The target was the KfrA N-terminal DNA-binding domain-containing protein from Thiothrix.

Target sequence: MTAATKHLHKRVLNLEIGDDEDPIFPAPNAPELAELHQQFMDSLGNEGDLMRRRGEFIREWAEAHEKGDDLADIERRWSSVEAEISQNRASLEECGNRSATMLSESLTKQRRELTAAKAARMHGL

Starting minibinder: MKQEDYLELLADFYQQALEAARTVRERFEEDEGRPPSPERAEEIYELFESKIEEVLDKLEERRRRRR

The two are predicted to dock like this:
């Protein structure tokens, strides 16, 4: 994981409230959501790292090609990185969509409860 | 900050981060199945990081407005 990718990962985990004195955005409390969140963040950071490794292979390939060196090993390793990229994108979509769905359902439930509580208070007036 | 405000910000983050990842994927696919040049690959990586930072900046701004 690159330094830039680690920075984004850390920043998401520490979304702050107020004047940045108390980081208040820990991983979500529900165990299933916390695990999905962690997997999503790992995949998000890994996406950046894999793209950087792909760029390194492209540079290595271009250099070997210019020298007339054999390209077979470089191209095999490049194909492996492309497979990792594809698997990582599938993981990112799976974890992100499930996390967003779980949060949306939680928000909908909370809004219904607030509406019921407001109606109950008006009745008591 | 209320818990429901935090949950809303986090849900928005997931959706916008997914959109950023899809944009990066589409940029690689615009090269018609060919590997991008080293310069193009780095440009696409920087675009991904920039979009995630933009999402985080917007969410932090929304959080401060909701105080």
């Amino acid at each position: 994981m690159t330094a830039a990718t680690k920075h984004l990962h850390k920043r998401v985990l520490n979304l702050e409230i107020g004047d940045d004195e108390d980081p208040i955005f820990p991983a979500p409390n529900a165990p299933e959501l916390a695990e999905l969140h962690q997997q999503f963040m790992d995949s998000l950071g890994n996406e950046g790292d894999l793209m950087r490794r792909r760029g390194e292979f492209i540079r290595e390939w271009a250099e070997a090609h210019e020298k007339g060196d054999d390209l077979a090993d470089i191209e095999r390793r490049w194909s492996s990185v492309e497979a990792e990229i594809s698997q990582n994108r599938a993981s990112l979509e799976e974890c992100g969509n499930r996390s967003a769905t779980m949060l949306s359902e939680s928000l909908t439930k909370q809004r219904r409860e607030l509406t019921a509580a407001k109606a109950a208070r008006m009745h008591g007036l | 900050m209320k818990q429901e405000d935090y949950l809303e910000l986090l849900a928005d983050f997931y959706q916008q981060a997914l959109e950023a990842a899809r944009t990066v994927r589409e940029r690689f696919e615009e090269d018609e199945g060919r590997p991008p040049s080293p310069e193009r690959a780095e440009e696409i990586y920087e675009l991904f990081e920039s979009k995630i930072e933009e999402v985080l900046d917007k969410l932090e701004e929304r959080r401060r407005r909701r105080r």

All structures and binding outcomes here are computational predictions, not assay measurements.

## Round 1: F28W and Y45E

F28W in the binder's first helix and Y45E in its second were together predicted to stabilize the complex. The starting design had no reliable pose, but now W28 lay against target M51, R54 and I58, and E45 against target R52. A broader ring and an acid beside arginine could each have helped. The pair became the incumbent.

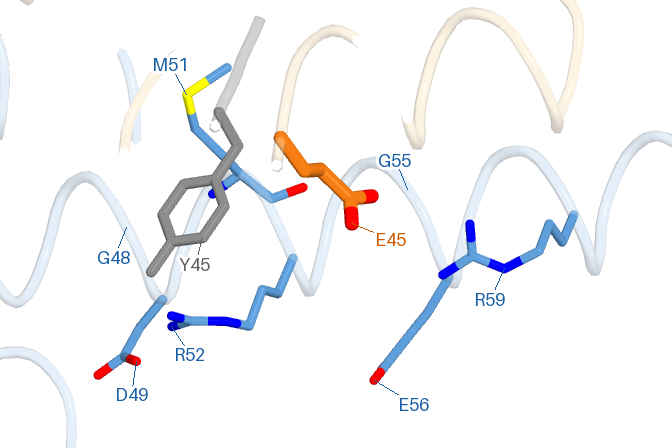
Y45E near target M51 and R52, with the old side chain gray, the new one orange and target residues blue. Dashes in these pictures mark polar contacts in a single prediction; a bond that most other predictions lack is treated as absent in the text.

## Round 2: L18F

With L18F, the binder was predicted to bind far worse. In the first helix, leucine had nestled among target F40, L92, E93 and G96, whereas the variant could not be placed reliably. A rigid ring was probably too bulky there, and L18 stayed.

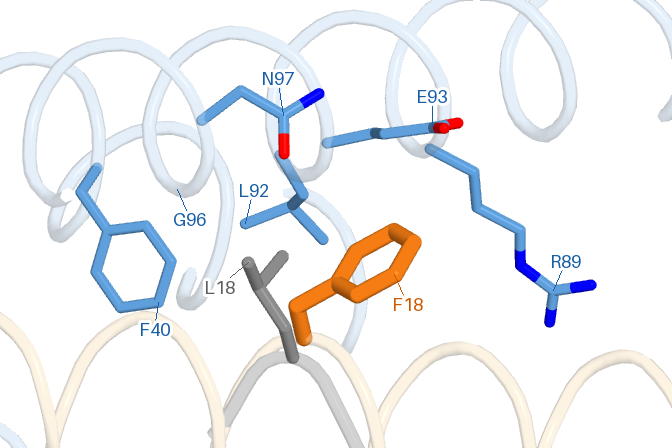
L18F with target F40, L92, E93 and G96.

## Round 3: F48D and E49S

These neighboring second-helix changes were predicted to destabilize the complex greatly and were dropped. F48 had covered target L44, E47 and G48, and E49 had formed a salt bridge with target R52. No dependable pose remained. Replacing a nonpolar ring with an acid near target E47 seemed the likelier problem, though the two effects were not separated.

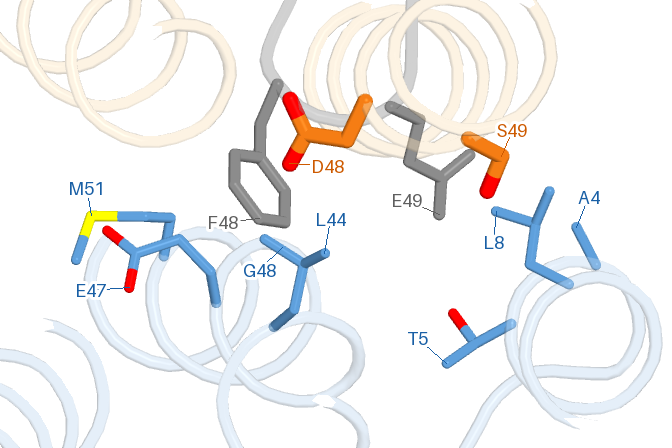
F48D and E49S near target L44, E47 and G48.

## Round 4: E8Y

E8Y was predicted to make binding much worse. This first-helix glutamate had rested on target L107 and paired with R111. Tyrosine removed the charge and added bulk, and without a credible pose the cause stayed uncertain. E8 was retained.

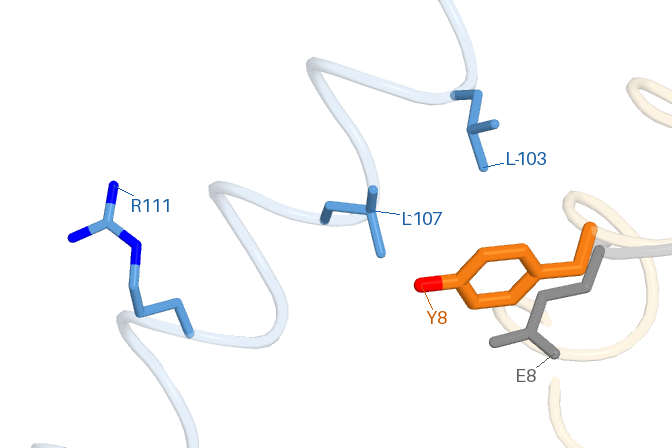
E8Y with target L103, L107 and R111.

## Round 5: F13D and D57Q

Combining F13D and D57Q was predicted to destabilize the complex severely, so neither was kept. F13, in the first helix, had contacted nonpolar target V12, F40 and M41, while D57, in the second, had made a salt bridge to target R11. The variant's placement was unresolved. Charge on a greasy patch, the loss of an ion pair, or both could have been responsible.

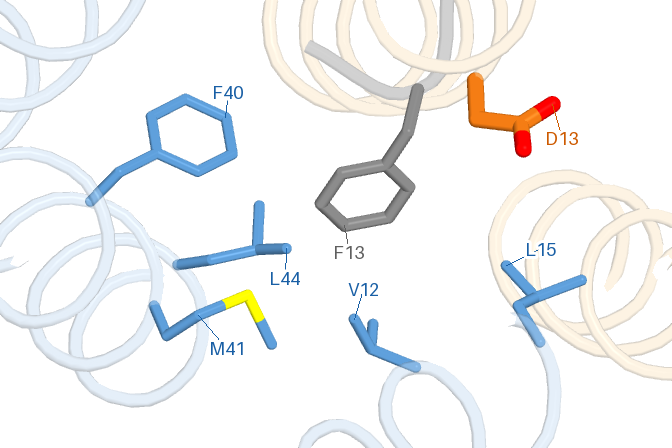
F13D laid onto the earlier design's pose, with target V12, F40 and M41.

## Round 6: D57Y

The D57Y variant was predicted to bind worse. Tyrosine could not reproduce aspartate's salt bridge to target R11, and no trustworthy pose emerged. This suggested that the acid was useful, although the ring itself might also have interfered. The incumbent stood.

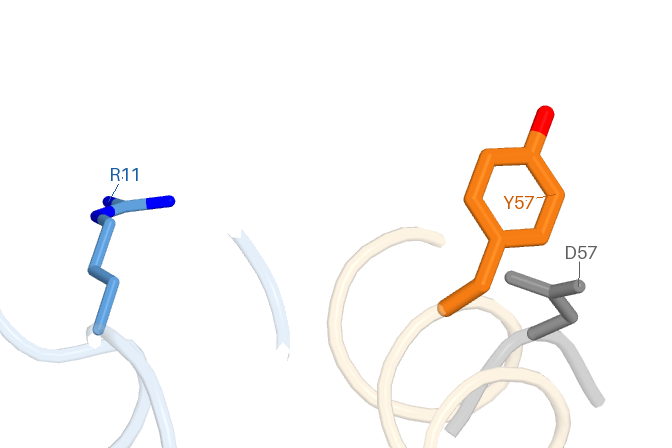
D57Y beside target R11.

## Round 7: R25Q

R25Q, in the first helix, was predicted to stabilize the complex. Arginine had sat close to target R89, putting positive charges together. Glutamine kept the packing and added a hydrogen bond to R89, plausibly turning repulsion into attraction. Binder Y14, L18 and P38 also gained contacts with target A100, N97 and A62, respectively. The change was carried forward.

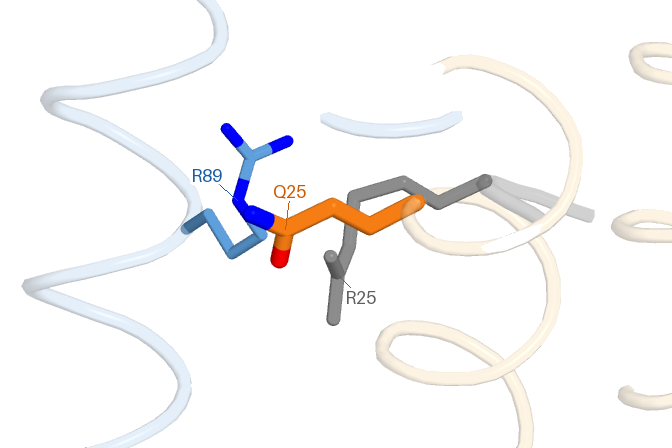
R25Q beside target R89.

## Round 8: R22H and E49D

Predicted binding was about the same with R22H and E49D. In the first helix, R22 had only grazed target E93 and N97, while histidine packed against E93 and hydrogen-bonded to it. Position 49 stayed marginal, brushing target R52 instead of A4. Binder E45 gained contact with target M51, but L18 lost target N97, so the effects may have canceled. Neither change was adopted.

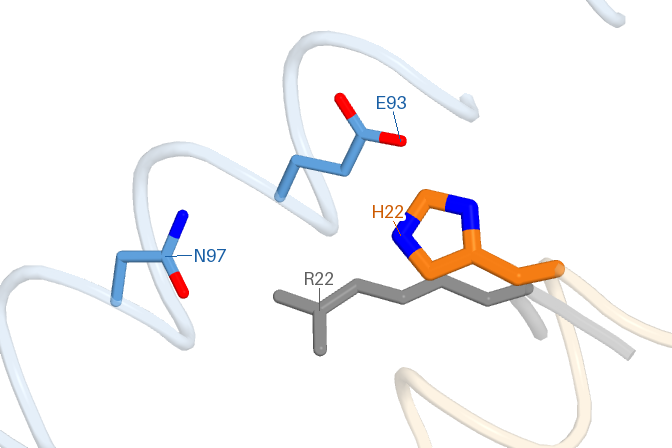
R22H with target E93 and N97.

## Round 9: E8W and A41I

The pairing of E8W and A41I was predicted to bind far worse. E8 had lain against target L107, and A41, in the second helix, against target I58. Both replacements were larger, so crowding was plausible, but no reliable pose showed where. Both were discarded.

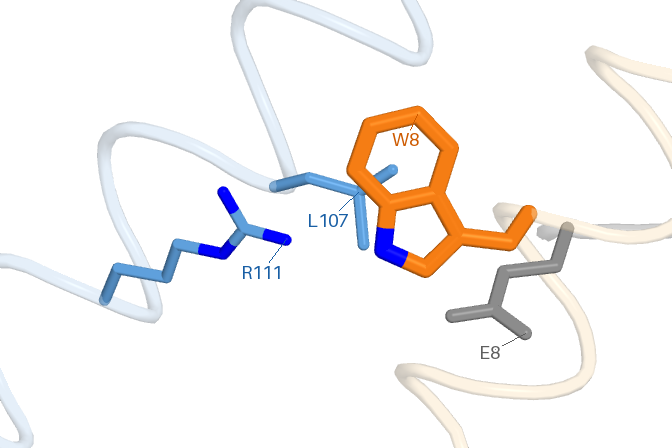
E8W with target L107 and R111.

## Round 10: L56I

L56I was predicted to leave stability essentially unchanged. This second-helix leucine had leaned on target R11, whereas isoleucine only skimmed R11, L15 and I24. Binder L59 gained contact with target F25, perhaps compensating. The incumbent kept leucine.

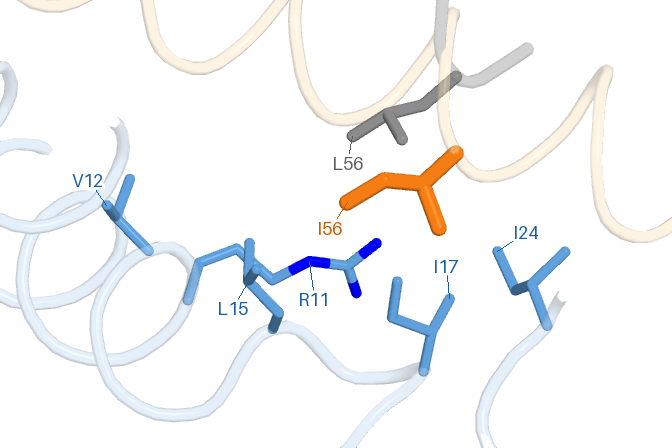
L56I near target R11, L15 and I24.

## Round 11: L7E and E53A

With L7E and E53A, the design was predicted to bind better. In the first helix, E7 preserved leucine's packing against target L103 and L107 while adding hydrogen bonds to S106 and Q110. Glutamate's carbon stem and polar tip seemed suited to this mixed surface. Position 53, in the second helix, made only glancing contact before and after, and binder E49 gained a hydrogen bond to target T5. Both changes entered the incumbent, their separate contributions unknown.

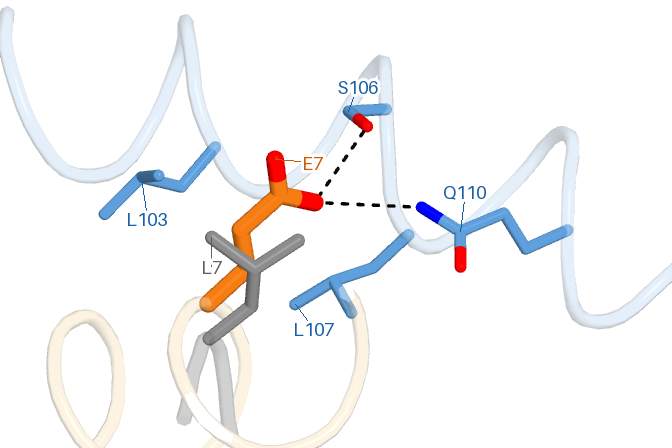
L7E with target L103, S106, L107 and Q110.

## Round 12: E8L and E45N

Together, E8L and E45N were predicted to destabilize the complex. L8 packed against target L107 but gave up the R111 salt bridge. N45 kept contact with target M51 and hydrogen-bonded to its backbone, but lost R52. Removing acids near target arginines may have outweighed new contacts from binder L9 to target F25 and from binder R63 to the target P23 backbone. The pair was rejected.

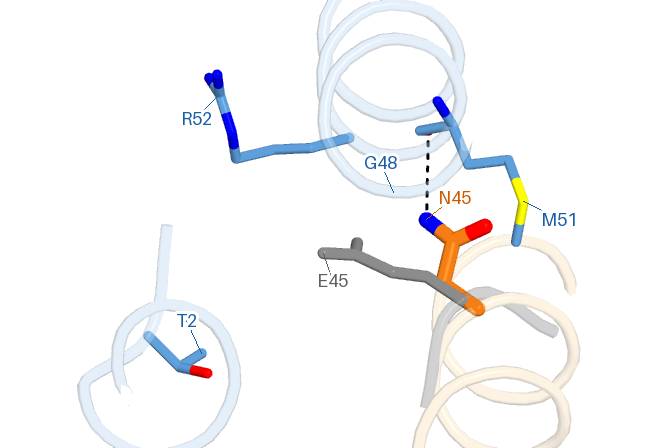
E45N near target M51 and R52.

## Round 13: F48K

Much worse binding was predicted for F48K. The ring had spread across target L44, E47, G48 and M51, and with lysine the pose became uncertain. Even a charge complementary to E47 did not substitute, suggesting that broad nonpolar coverage mattered more. F48 remained.

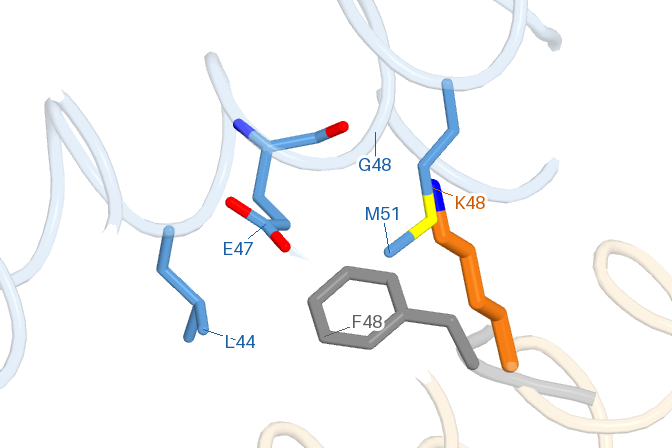
F48K laid onto the earlier design's pose, with target L44, E47, G48 and M51.

## Round 14: R63M

R63M, late in the second helix, was predicted to stabilize the complex. Arginine had paired with target D19 and touched I24. Methionine lost that salt bridge but contacted both I24 and F25, suggesting that this target loop rewarded nonpolar packing. Binder Y6 and L10 also gained contact with target P28, and binder E4 formed a salt bridge to target R111. This became the incumbent.

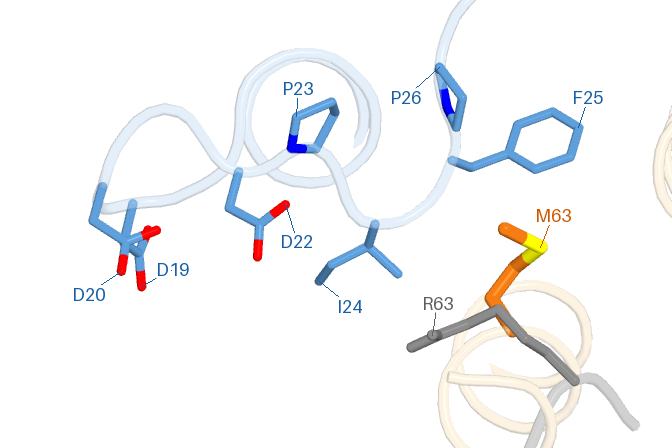
R63M with target D19, I24 and F25.

## Round 15: F13V and L18I

The first-helix changes F13V and L18I were predicted to destabilize the complex greatly. Position 13 lost target F40 and M41, touching F25 instead, while position 18 kept target F40, E93 and G96 but lost L92. Polar links from binder E4, E7 and L56 also disappeared, although E49 gained one to the target T5 backbone. Side chains that branch near the backbone may have filled this surface poorly. Neither was kept.

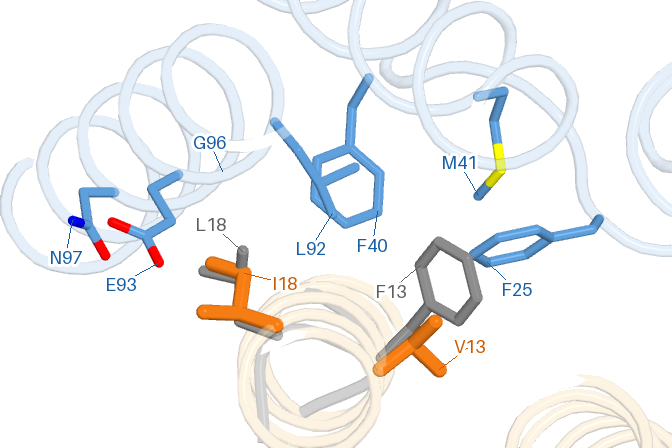
F13V and L18I near target F25, F40, M41 and L92.

## Round 16: E8R and E49R

Little difference in binding was predicted for E8R and E49R. R8 lost the salt bridge to target R111 and hardly reached L107. R49, replacing a loosely engaged glutamate, packed against target A4 and L8 and hydrogen-bonded to T5, as did binder E45. These gains may have offset the losses, which included the links from binder E4 to target R111 and from binder L56 to target R11. The E8 salt bridge thus appeared dispensable in this combination. The incumbent was unchanged.

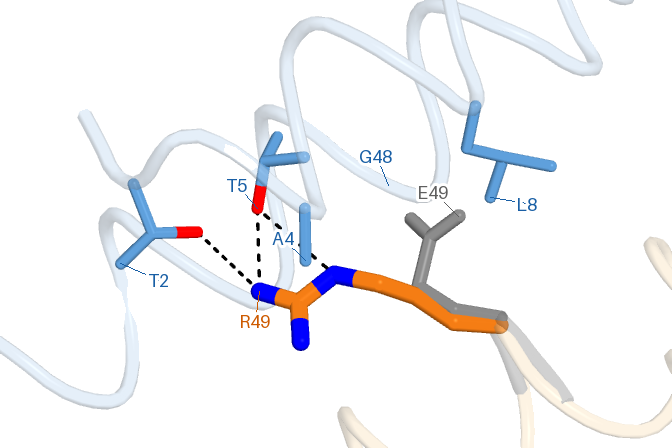
E49R near target A4, T5 and L8.

## What the predictions favored

The best design came from round 14 and carried L7E, R25Q, F28W, Y45E, E53A and R63M. It had a confidently modelled interface and was predicted to bind far better than the start.

Final sequence: MKQEDYEELLADFYQQALEAARTVQERWEEDEGRPPSPERAEEIEELFESKIAEVLDKLEERMRRRR

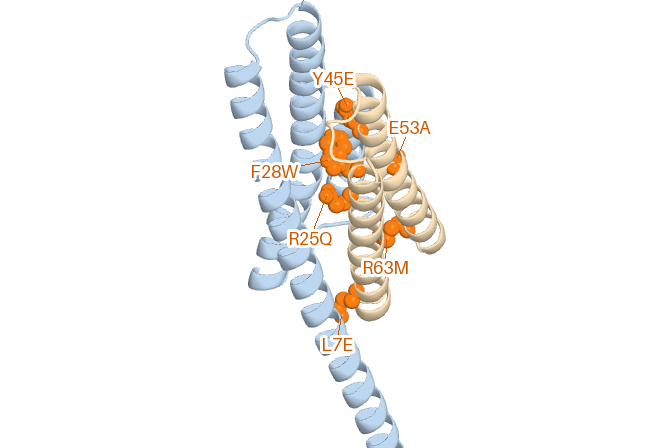
The final complex, with the target pale blue, the binder pale orange and side chains differing from the start shown as orange spheres.

The predictions favored well-fitted nonpolar side chains: binder F13 on target F40 and M41, L18 between target F40 and L92, F48 over target G48 and M51, and M63 on target I24 and F25. Binder W28 and A41 flanked target I58, though neither was tested alone.

Around these, the models favored acids or neutral polar groups facing target arginines, with binder E4 and E8 at R111, Q25 at R89, E45 at R52 and D57 at R11. Binder E7 combined packing with hydrogen bonds to target S106 and Q110.

The predictions argued against aromatic rings at binder positions 8, 18 and 57, charge at 48 and arginine at 25. Replacing F13 also looked risky, although it was only tried alongside other changes.